Engineer: The target is the molybdopterin synthase sulfur carrier subunit from Chloroflexota: MNLTVKLFATLKDKAQANQLVLELEQQLPTVQDLLSQIVVQNPSLASSMKSILVAVNHEFAFSEQILGPNDDIAIFPPVSGG

The starting nanobody is: ELQLVESGGGLVQAGGSLTVSCAASGFTFSSDIMGWSRQAPGKERELVAGIGVRGGTRYADTVKGRFTISRDNAKNTLYLQMNSLKPEDTAMYYCARYFFSEDDSDDLLYWGQGTQVTVSG

A model of the two together, with the target as the first chain:
Amino acid sequence: MNLTVKLFATLKDKAQANQLVLELEQQLPTVQDLLSQIVVQNPSLASSMKSILVAVNHEFAFSEQILGPNDDIAIFPPVSGG
Amino acid sequence: ELQLVESGGGLVQAGGSLTVSCAASGFTFSSDIMGWSRQAPGKERELVAGIGVRGGTRYADTVKGRFTISRDNAKNTLYLQMNSLKPEDTAMYYCARYFFSEDDSDDLLYWGQGTQVTVSG
């Protein structure tokens, strides 16, 4: 399954991109499967994954949530201190 | 003219309750993921609670079961009900906007001046 993930805030700089295109081997991939693949494909993001927030279709997502190919997926850091 | 104005903070005894509010203007409040963050002295700012467009909620483990986030889209207002307060909840509380759009020109993150919550005892 091919998924597109929008990157926001400092994640854009770490990945040198505003979005990622990921290929997942699972037929019913979860948010957890997505985050694991993001780290594999983009090692520079590994340190950010502990605190990452995931949004799917404008809602906060949970780790076991099943993803579809047309989902609007974004990842972003929590609110950081100024 | 995006504005987020927090209010309702104050001094409260441990075990007590307090509601903080965030008045939002300058954007389409109902279309955005909103949240509350907090920053205690000497600590990094942390997400406390978030609420999605359809009302789905997320909480930090340290506040689950004690805090409730809600939104009133008719009033453009975000709320955080805080119960069973502990001294460790003492912090400046900030309203946060998590903007999700197809246009990549804007940052997802914005906050106001904050409202101080101090829990004694």

Where do they meet?

Analyst: All structures and outcomes here come from a structure prediction model, so real binding may differ. Numbering is sequential along each chain. The binder's CDR1 and CDR2 meet the target loop from Asn57 to Phe60. CDR3 covers target Phe8, Leu53, Ala74 and Phe76 and reaches polar Lys6 and Asn18, while the framework touches target Leu53 and Val79.

Engineer: What does Ile33Trp do in CDR1?

Analyst: Predicted affinity is lower. Binder Ile33 rests against target His58, Glu59 and Phe60, whereas the tryptophan variant cannot be placed reliably. Its large ring may not fit against that loop.

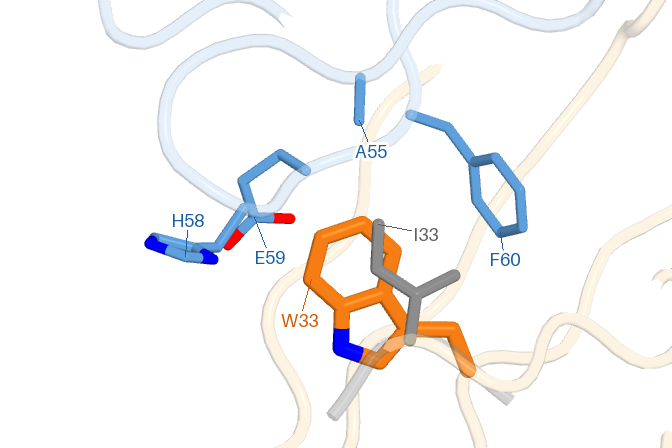
Ile33Trp near target His58, Glu59 and Phe60, with the old side chain gray, the new one orange and target residues blue. Here and below, any dashes link polar atoms that lie close in one sampled model; the text counts only contacts that most of the models share.

Engineer: And Phe100Leu in CDR3?

Analyst: That gives higher predicted affinity and becomes the current lead. Phenylalanine contacts target Phe8, His58, Asp72 and Ala74; leucine keeps Phe8 and picks up Phe76. A smaller, branched hydrophobic group seems to suit these aromatic rings better.

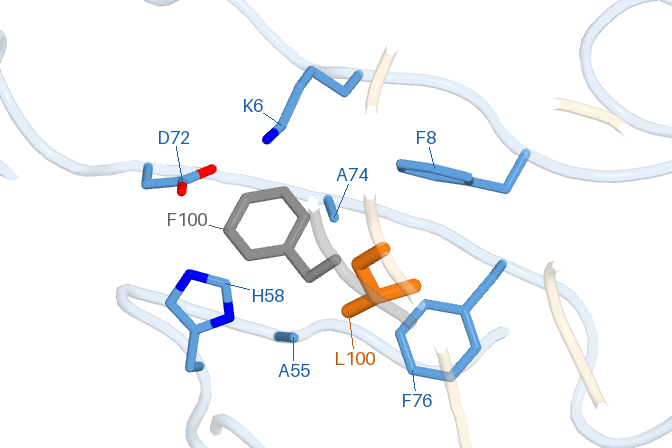
Phe100Leu among target Phe8, His58, Asp72, Ala74 and Phe76.

Engineer: With Leu100 kept, what about Glu102Asp in the same loop?

Analyst: Predicted affinity is about the same, so Glu102 stays. Packing against target Lys6 gives way to a salt bridge with it, whose benefit may be offset by the cost of stripping water from the charges.

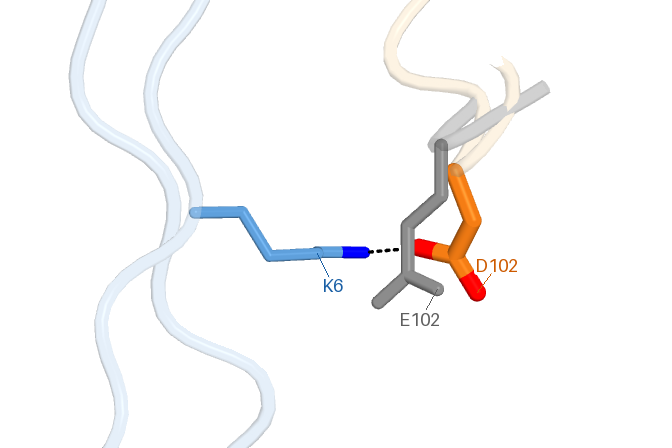
Glu102Asp beside target Lys6.

Engineer: How does Val53Tyr + Leu100Tyr fare?

Analyst: It has lower predicted affinity. In CDR2, Val53 packs against target His58 and shares a backbone hydrogen bond with it, while binder Leu100 meets target Phe8 and Phe76. With both tyrosines, no dependable binding arrangement emerges. Crowding is plausible, but either replacement could be responsible.

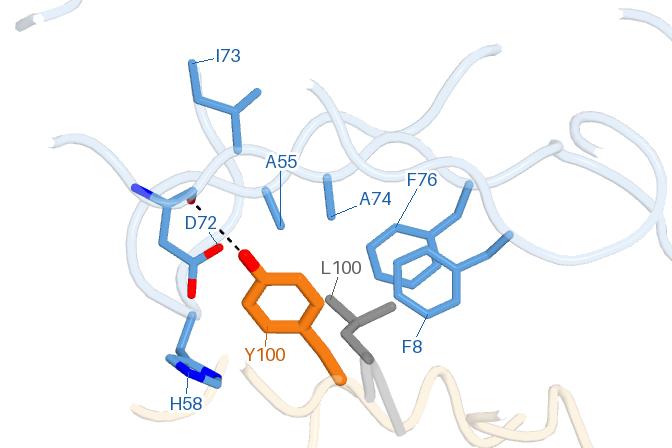
Leu100Tyr near target Phe8, His58, Ala74 and Phe76.

Engineer: What about Arg58Lys in CDR2?

Analyst: Predicted affinity is essentially unchanged, and the current lead keeps arginine. Both side chains lie against target Leu53 and Phe60, suggesting that their hydrocarbon stems matter more than the form of the charged tip.

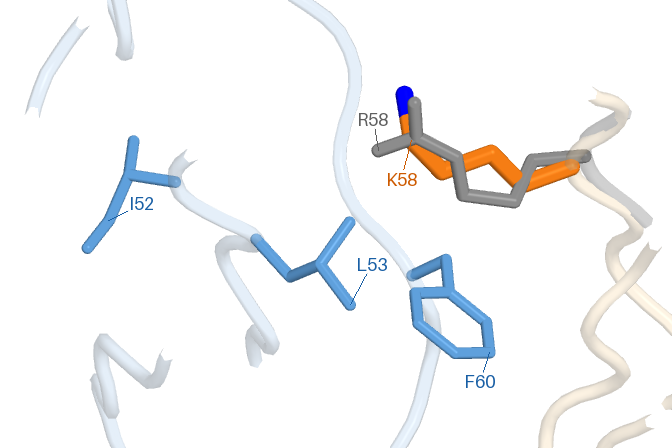
Arg58Lys beside target Ile52, Leu53 and Phe60.

Engineer: And Ile33Asn + Arg58Phe?

Analyst: Predicted affinity is far lower. The original pair covers target Leu53, His58 and Phe60, but the variant's position on the target is uncertain. Polar asparagine may be a poor partner for those rings, though its effect cannot be separated from the phenylalanine's.

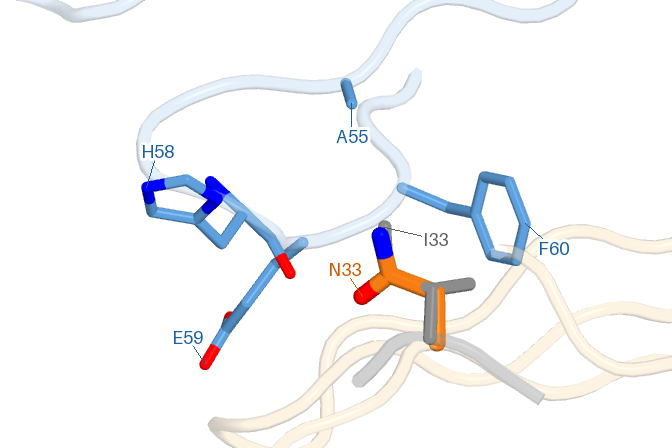
Ile33Asn near target His58, Glu59 and Phe60.

Engineer: What happens with Leu100Ala?

Analyst: The result is lower predicted affinity. Leucine's packing on target Phe8 and Phe76 disappears, and alanine, probably too short, makes no lasting contact. Neighboring binder Phe99 picks up target Phe8 and His58 without making up the difference.

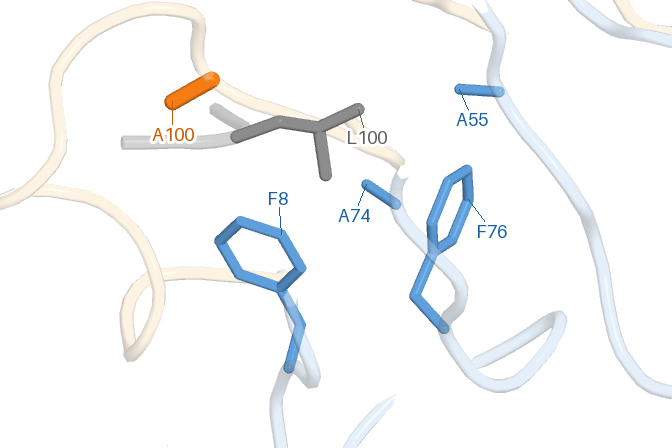
Leu100Ala near target Phe8, Ala74 and Phe76.

Engineer: And with Arg58Ser?

Analyst: Predicted affinity is lower here too. Arginine leans on target Leu53 and Phe60, while the serine variant has no clear docking position. Since lysine is tolerated, this spot probably needs more nonpolar surface than serine offers.

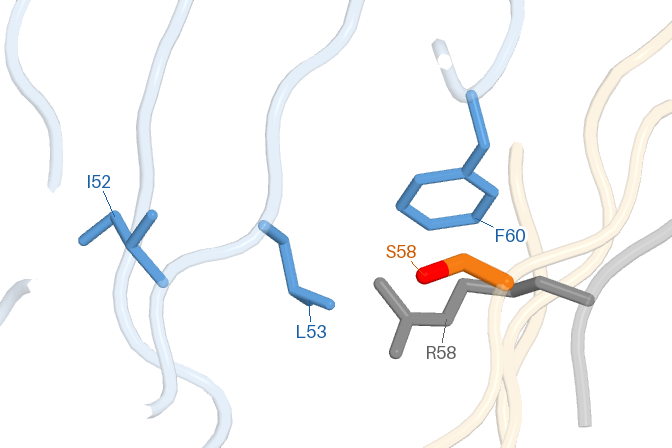
Arg58Ser near target Ile52, Leu53 and Phe60.

Engineer: How about Glu102Gln?

Analyst: Predicted affinity is higher, and Gln102 joins Leu100 in the current lead. Glutamate simply packs against target Lys6. Glutamine keeps that contact, adds target Phe8, and hydrogen bonds to target Gln19 and the backbones of Leu7 and Asn18. Its amide can donate hydrogen bonds as well as accept them, which may explain why it outperforms both glutamate and aspartate.

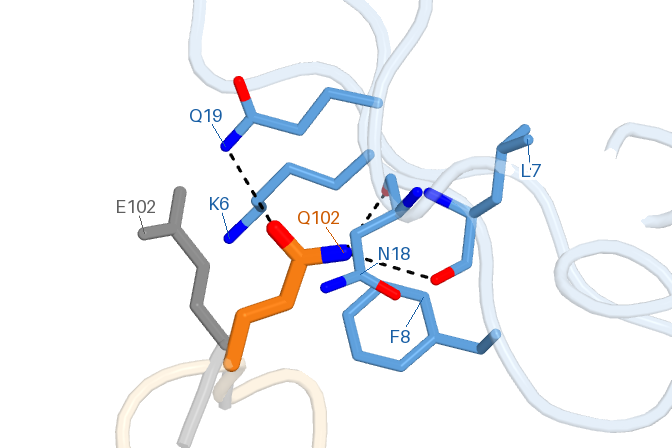
Glu102Gln among target Lys6, Leu7, Phe8, Asn18 and Gln19.

Engineer: From there, what does Tyr98Met do in CDR3?

Analyst: It lowers predicted affinity. Tyrosine lies against target Phe76 and Pro78 and hydrogen bonds to the Pro78 backbone. Methionine touches target Phe60 and Phe76 but has no hydroxyl for that bond. Some contacts form elsewhere, yet others vanish, including binder Arg54's salt bridge to target Glu59 and binder Leu100's packing on target Phe8. Tyrosine may therefore help seat the whole interface.

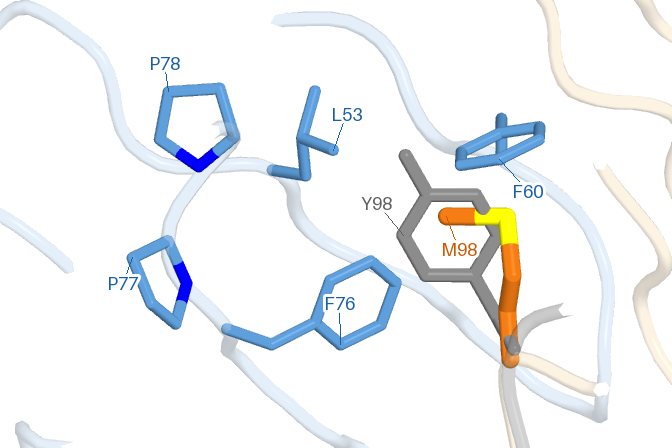
Tyr98Met near target Phe60, Phe76 and Pro78.

Engineer: What about Gly56Glu + Asp107Tyr?

Analyst: Predicted affinity is much lower. In CDR2, Gly56 hydrogen bonds through its backbone to target Glu59, while Asp107 in CDR3 has no stable contact. The variant yields no trustworthy complex. Repulsion between the glutamates is one possible cause, but the tyrosine could also contribute.

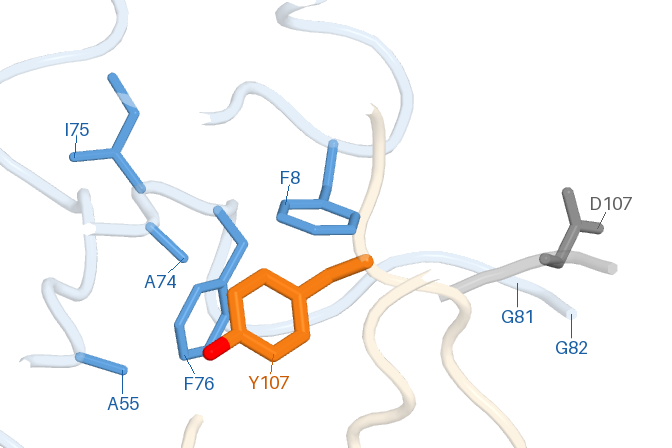
Asp107Tyr, laid onto the earlier design's pose, with target Phe8, Phe76, Gly81 and Gly82.

Engineer: And Arg58Leu + Phe99His?

Analyst: This pair has far higher predicted affinity, and both replacements enter the current lead. Binder Leu58 keeps arginine's contact with target Phe60 but not Leu53. In CDR3, His99 only grazes target Phe8, as phenylalanine does. These contacts do not explain so large a gain, and neither replacement can be credited alone.

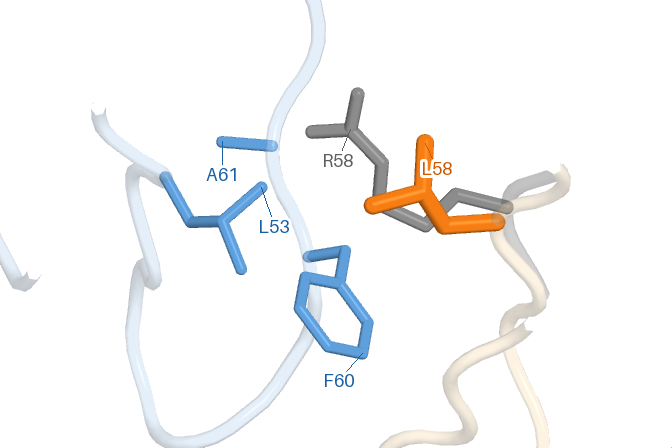
Arg58Leu near target Leu53, Phe60 and Ala61.

Engineer: How does Ile51Leu + Arg54Ser in CDR2 compare?

Analyst: Its predicted affinity is lower. Binder position 51 hardly reaches target Phe60 either way. Ser54 still hydrogen bonds to target Glu59, but lacks arginine's salt bridge to it and the bond to the target Asn57 backbone. Those losses are the likelier cause, though the pairing leaves that unproven.

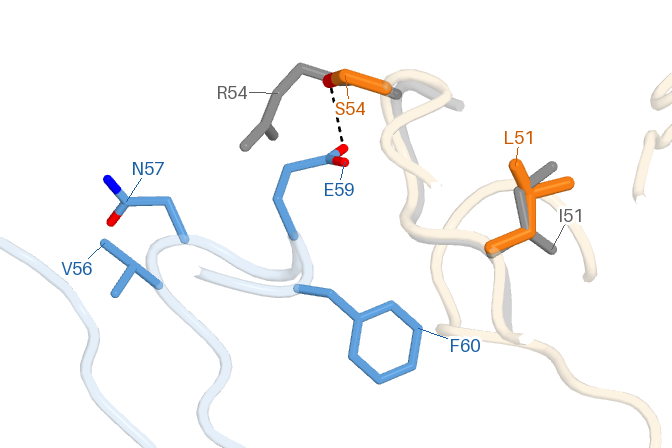
Ile51Leu + Arg54Ser near target Asn57, Glu59 and Phe60.

Engineer: What does Leu100Thr give?

Analyst: Lower predicted affinity. Threonine retains the current lead's backbone bond to target Lys6 and packing on Ala74 and Phe76, and adds a hydrogen bond to target His58. However, it loses target Phe8, and binder Tyr98 trades target Pro78 for Leu53 and Phe60. The new polar bond apparently cannot replace leucine's hydrophobic fit.

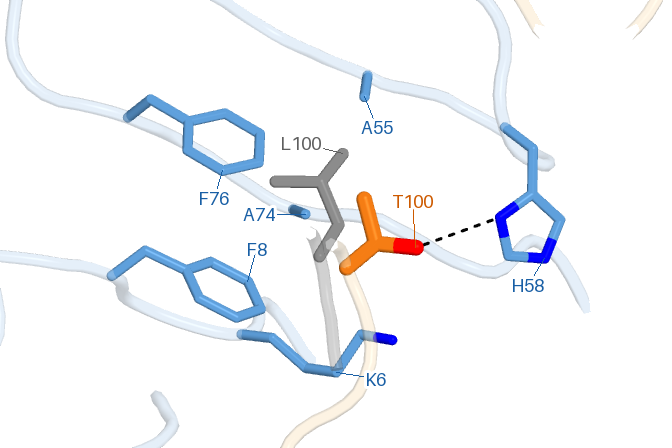
Leu100Thr among target Lys6, Phe8, His58, Ala74 and Phe76.

Engineer: And Ser101Leu, next door?

Analyst: Predicted affinity comes out lower. Serine only brushes target Phe8, and leucine makes similarly faint contact with target Lys6, Phe8 and His58. The contacts offer no clear explanation.

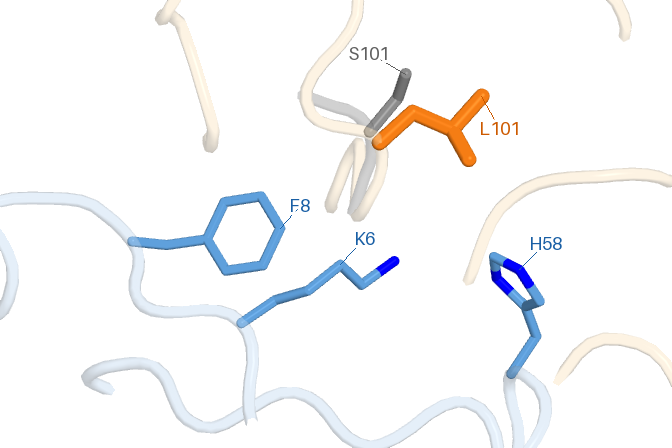
Ser101Leu near target Lys6, Phe8 and His58.

Engineer: What about Gly50Leu + Leu108Val?

Analyst: That variant's predicted affinity is far lower. In CDR3, Leu108 spans target Phe8, Phe76 and Pro77, whereas the shorter valine reaches only Phe8. In CDR2, Leu50 gains target Leu53 and Phe60, but binder Leu47 loses Leu53 and binder Val53 loses its backbone bond to target His58. Added bulk at one position and reduced reach at the other may both matter.

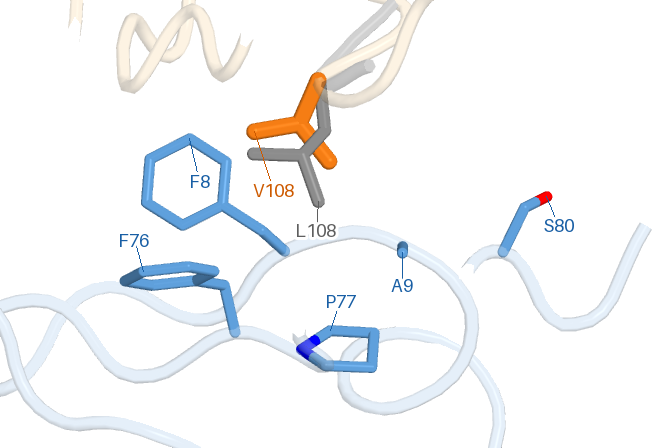
Leu108Val near target Phe8, Phe76 and Pro77.

Engineer: How does Asp107Ser fare?

Analyst: Predicted affinity holds about level, so Asp107 stays. Aspartate just skims target Gly82 and serine has no persistent contact, consistent with a position that adds little directly.

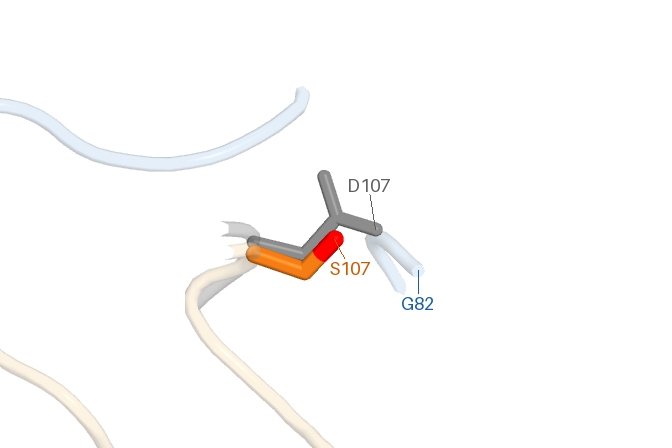
Asp107Ser near target Gly82.

Engineer: And Gly52Ser + Val53Ser in CDR2?

Analyst: Together they lower predicted affinity. Where glycine barely meets the target loop, Ser52 packs against and hydrogen bonds to target Glu59. But Ser53 gives up valine's packing and backbone bond with target His58, binder Ile33 also loses His58, and binder Arg54 and Gly56 lose their backbone bonds to Glu59. Either serine could be disturbing the fit between the loops.

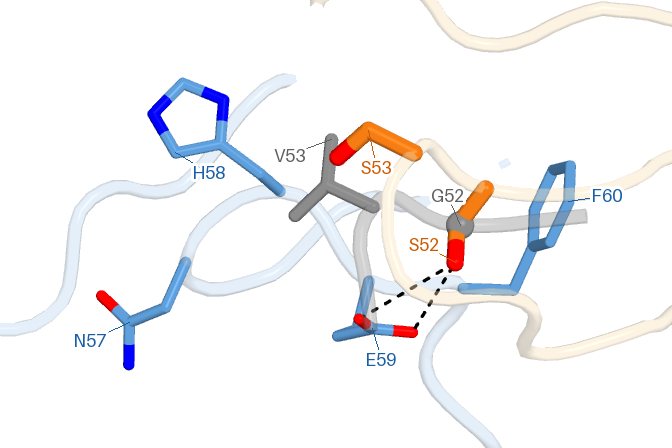
Gly52Ser + Val53Ser beside target Asn57, His58, Glu59 and Phe60.

Engineer: Which design is best overall?

Analyst: The one carrying Arg58Leu + Phe99His + Phe100Leu + Glu102Gln, with far higher predicted affinity than the start and a confidently modelled interface: ELQLVESGGGLVQAGGSLTVSCAASGFTFSSDIMGWSRQAPGKERELVAGIGVRGGTLYADTVKGRFTISRDNAKNTLYLQMNSLKPEDTAMYYCARYHLSQDDSDDLLYWGQGTQVTVSG

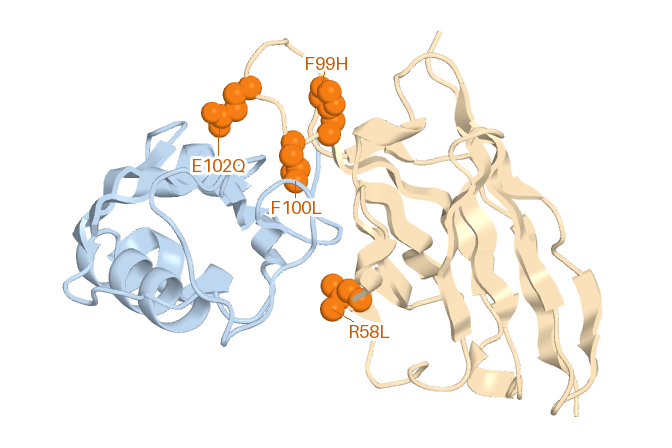
The whole final complex, with the target pale blue, the binder pale orange and side chains that differ from the start as orange spheres.

Engineer: So what does this target want from a binder?

Analyst: The predictions favor well-fitted hydrophobic side chains over target Phe8 and Phe76. At binder position 100, leucine beats phenylalanine, alanine and threonine. Binder Leu108 shares that patch, and Tyr98 adds ring packing and a hydrogen bond to target Pro78. At the polar edge, binder position 102 prefers a neutral amide to an acid. Binder Leu47, Leu109 and Trp111 cover the target stretch from Pro78 to Ser80.

Against the target loop from Asn57 to Phe60, the favored binder has medium-sized aliphatic Ile33, Val53 and Leu58, the last supported only together with His99. It also has positively charged Arg54 for target Glu59, and a glycine-rich CDR2 whose backbone hydrogen bonds to that loop. The predictions argue against tryptophan at binder position 33, serine at 58, methionine at 98 and leucine at 101. Paired variants also suggest caution about filling in the CDR2 glycines or shortening Arg54 and Leu108.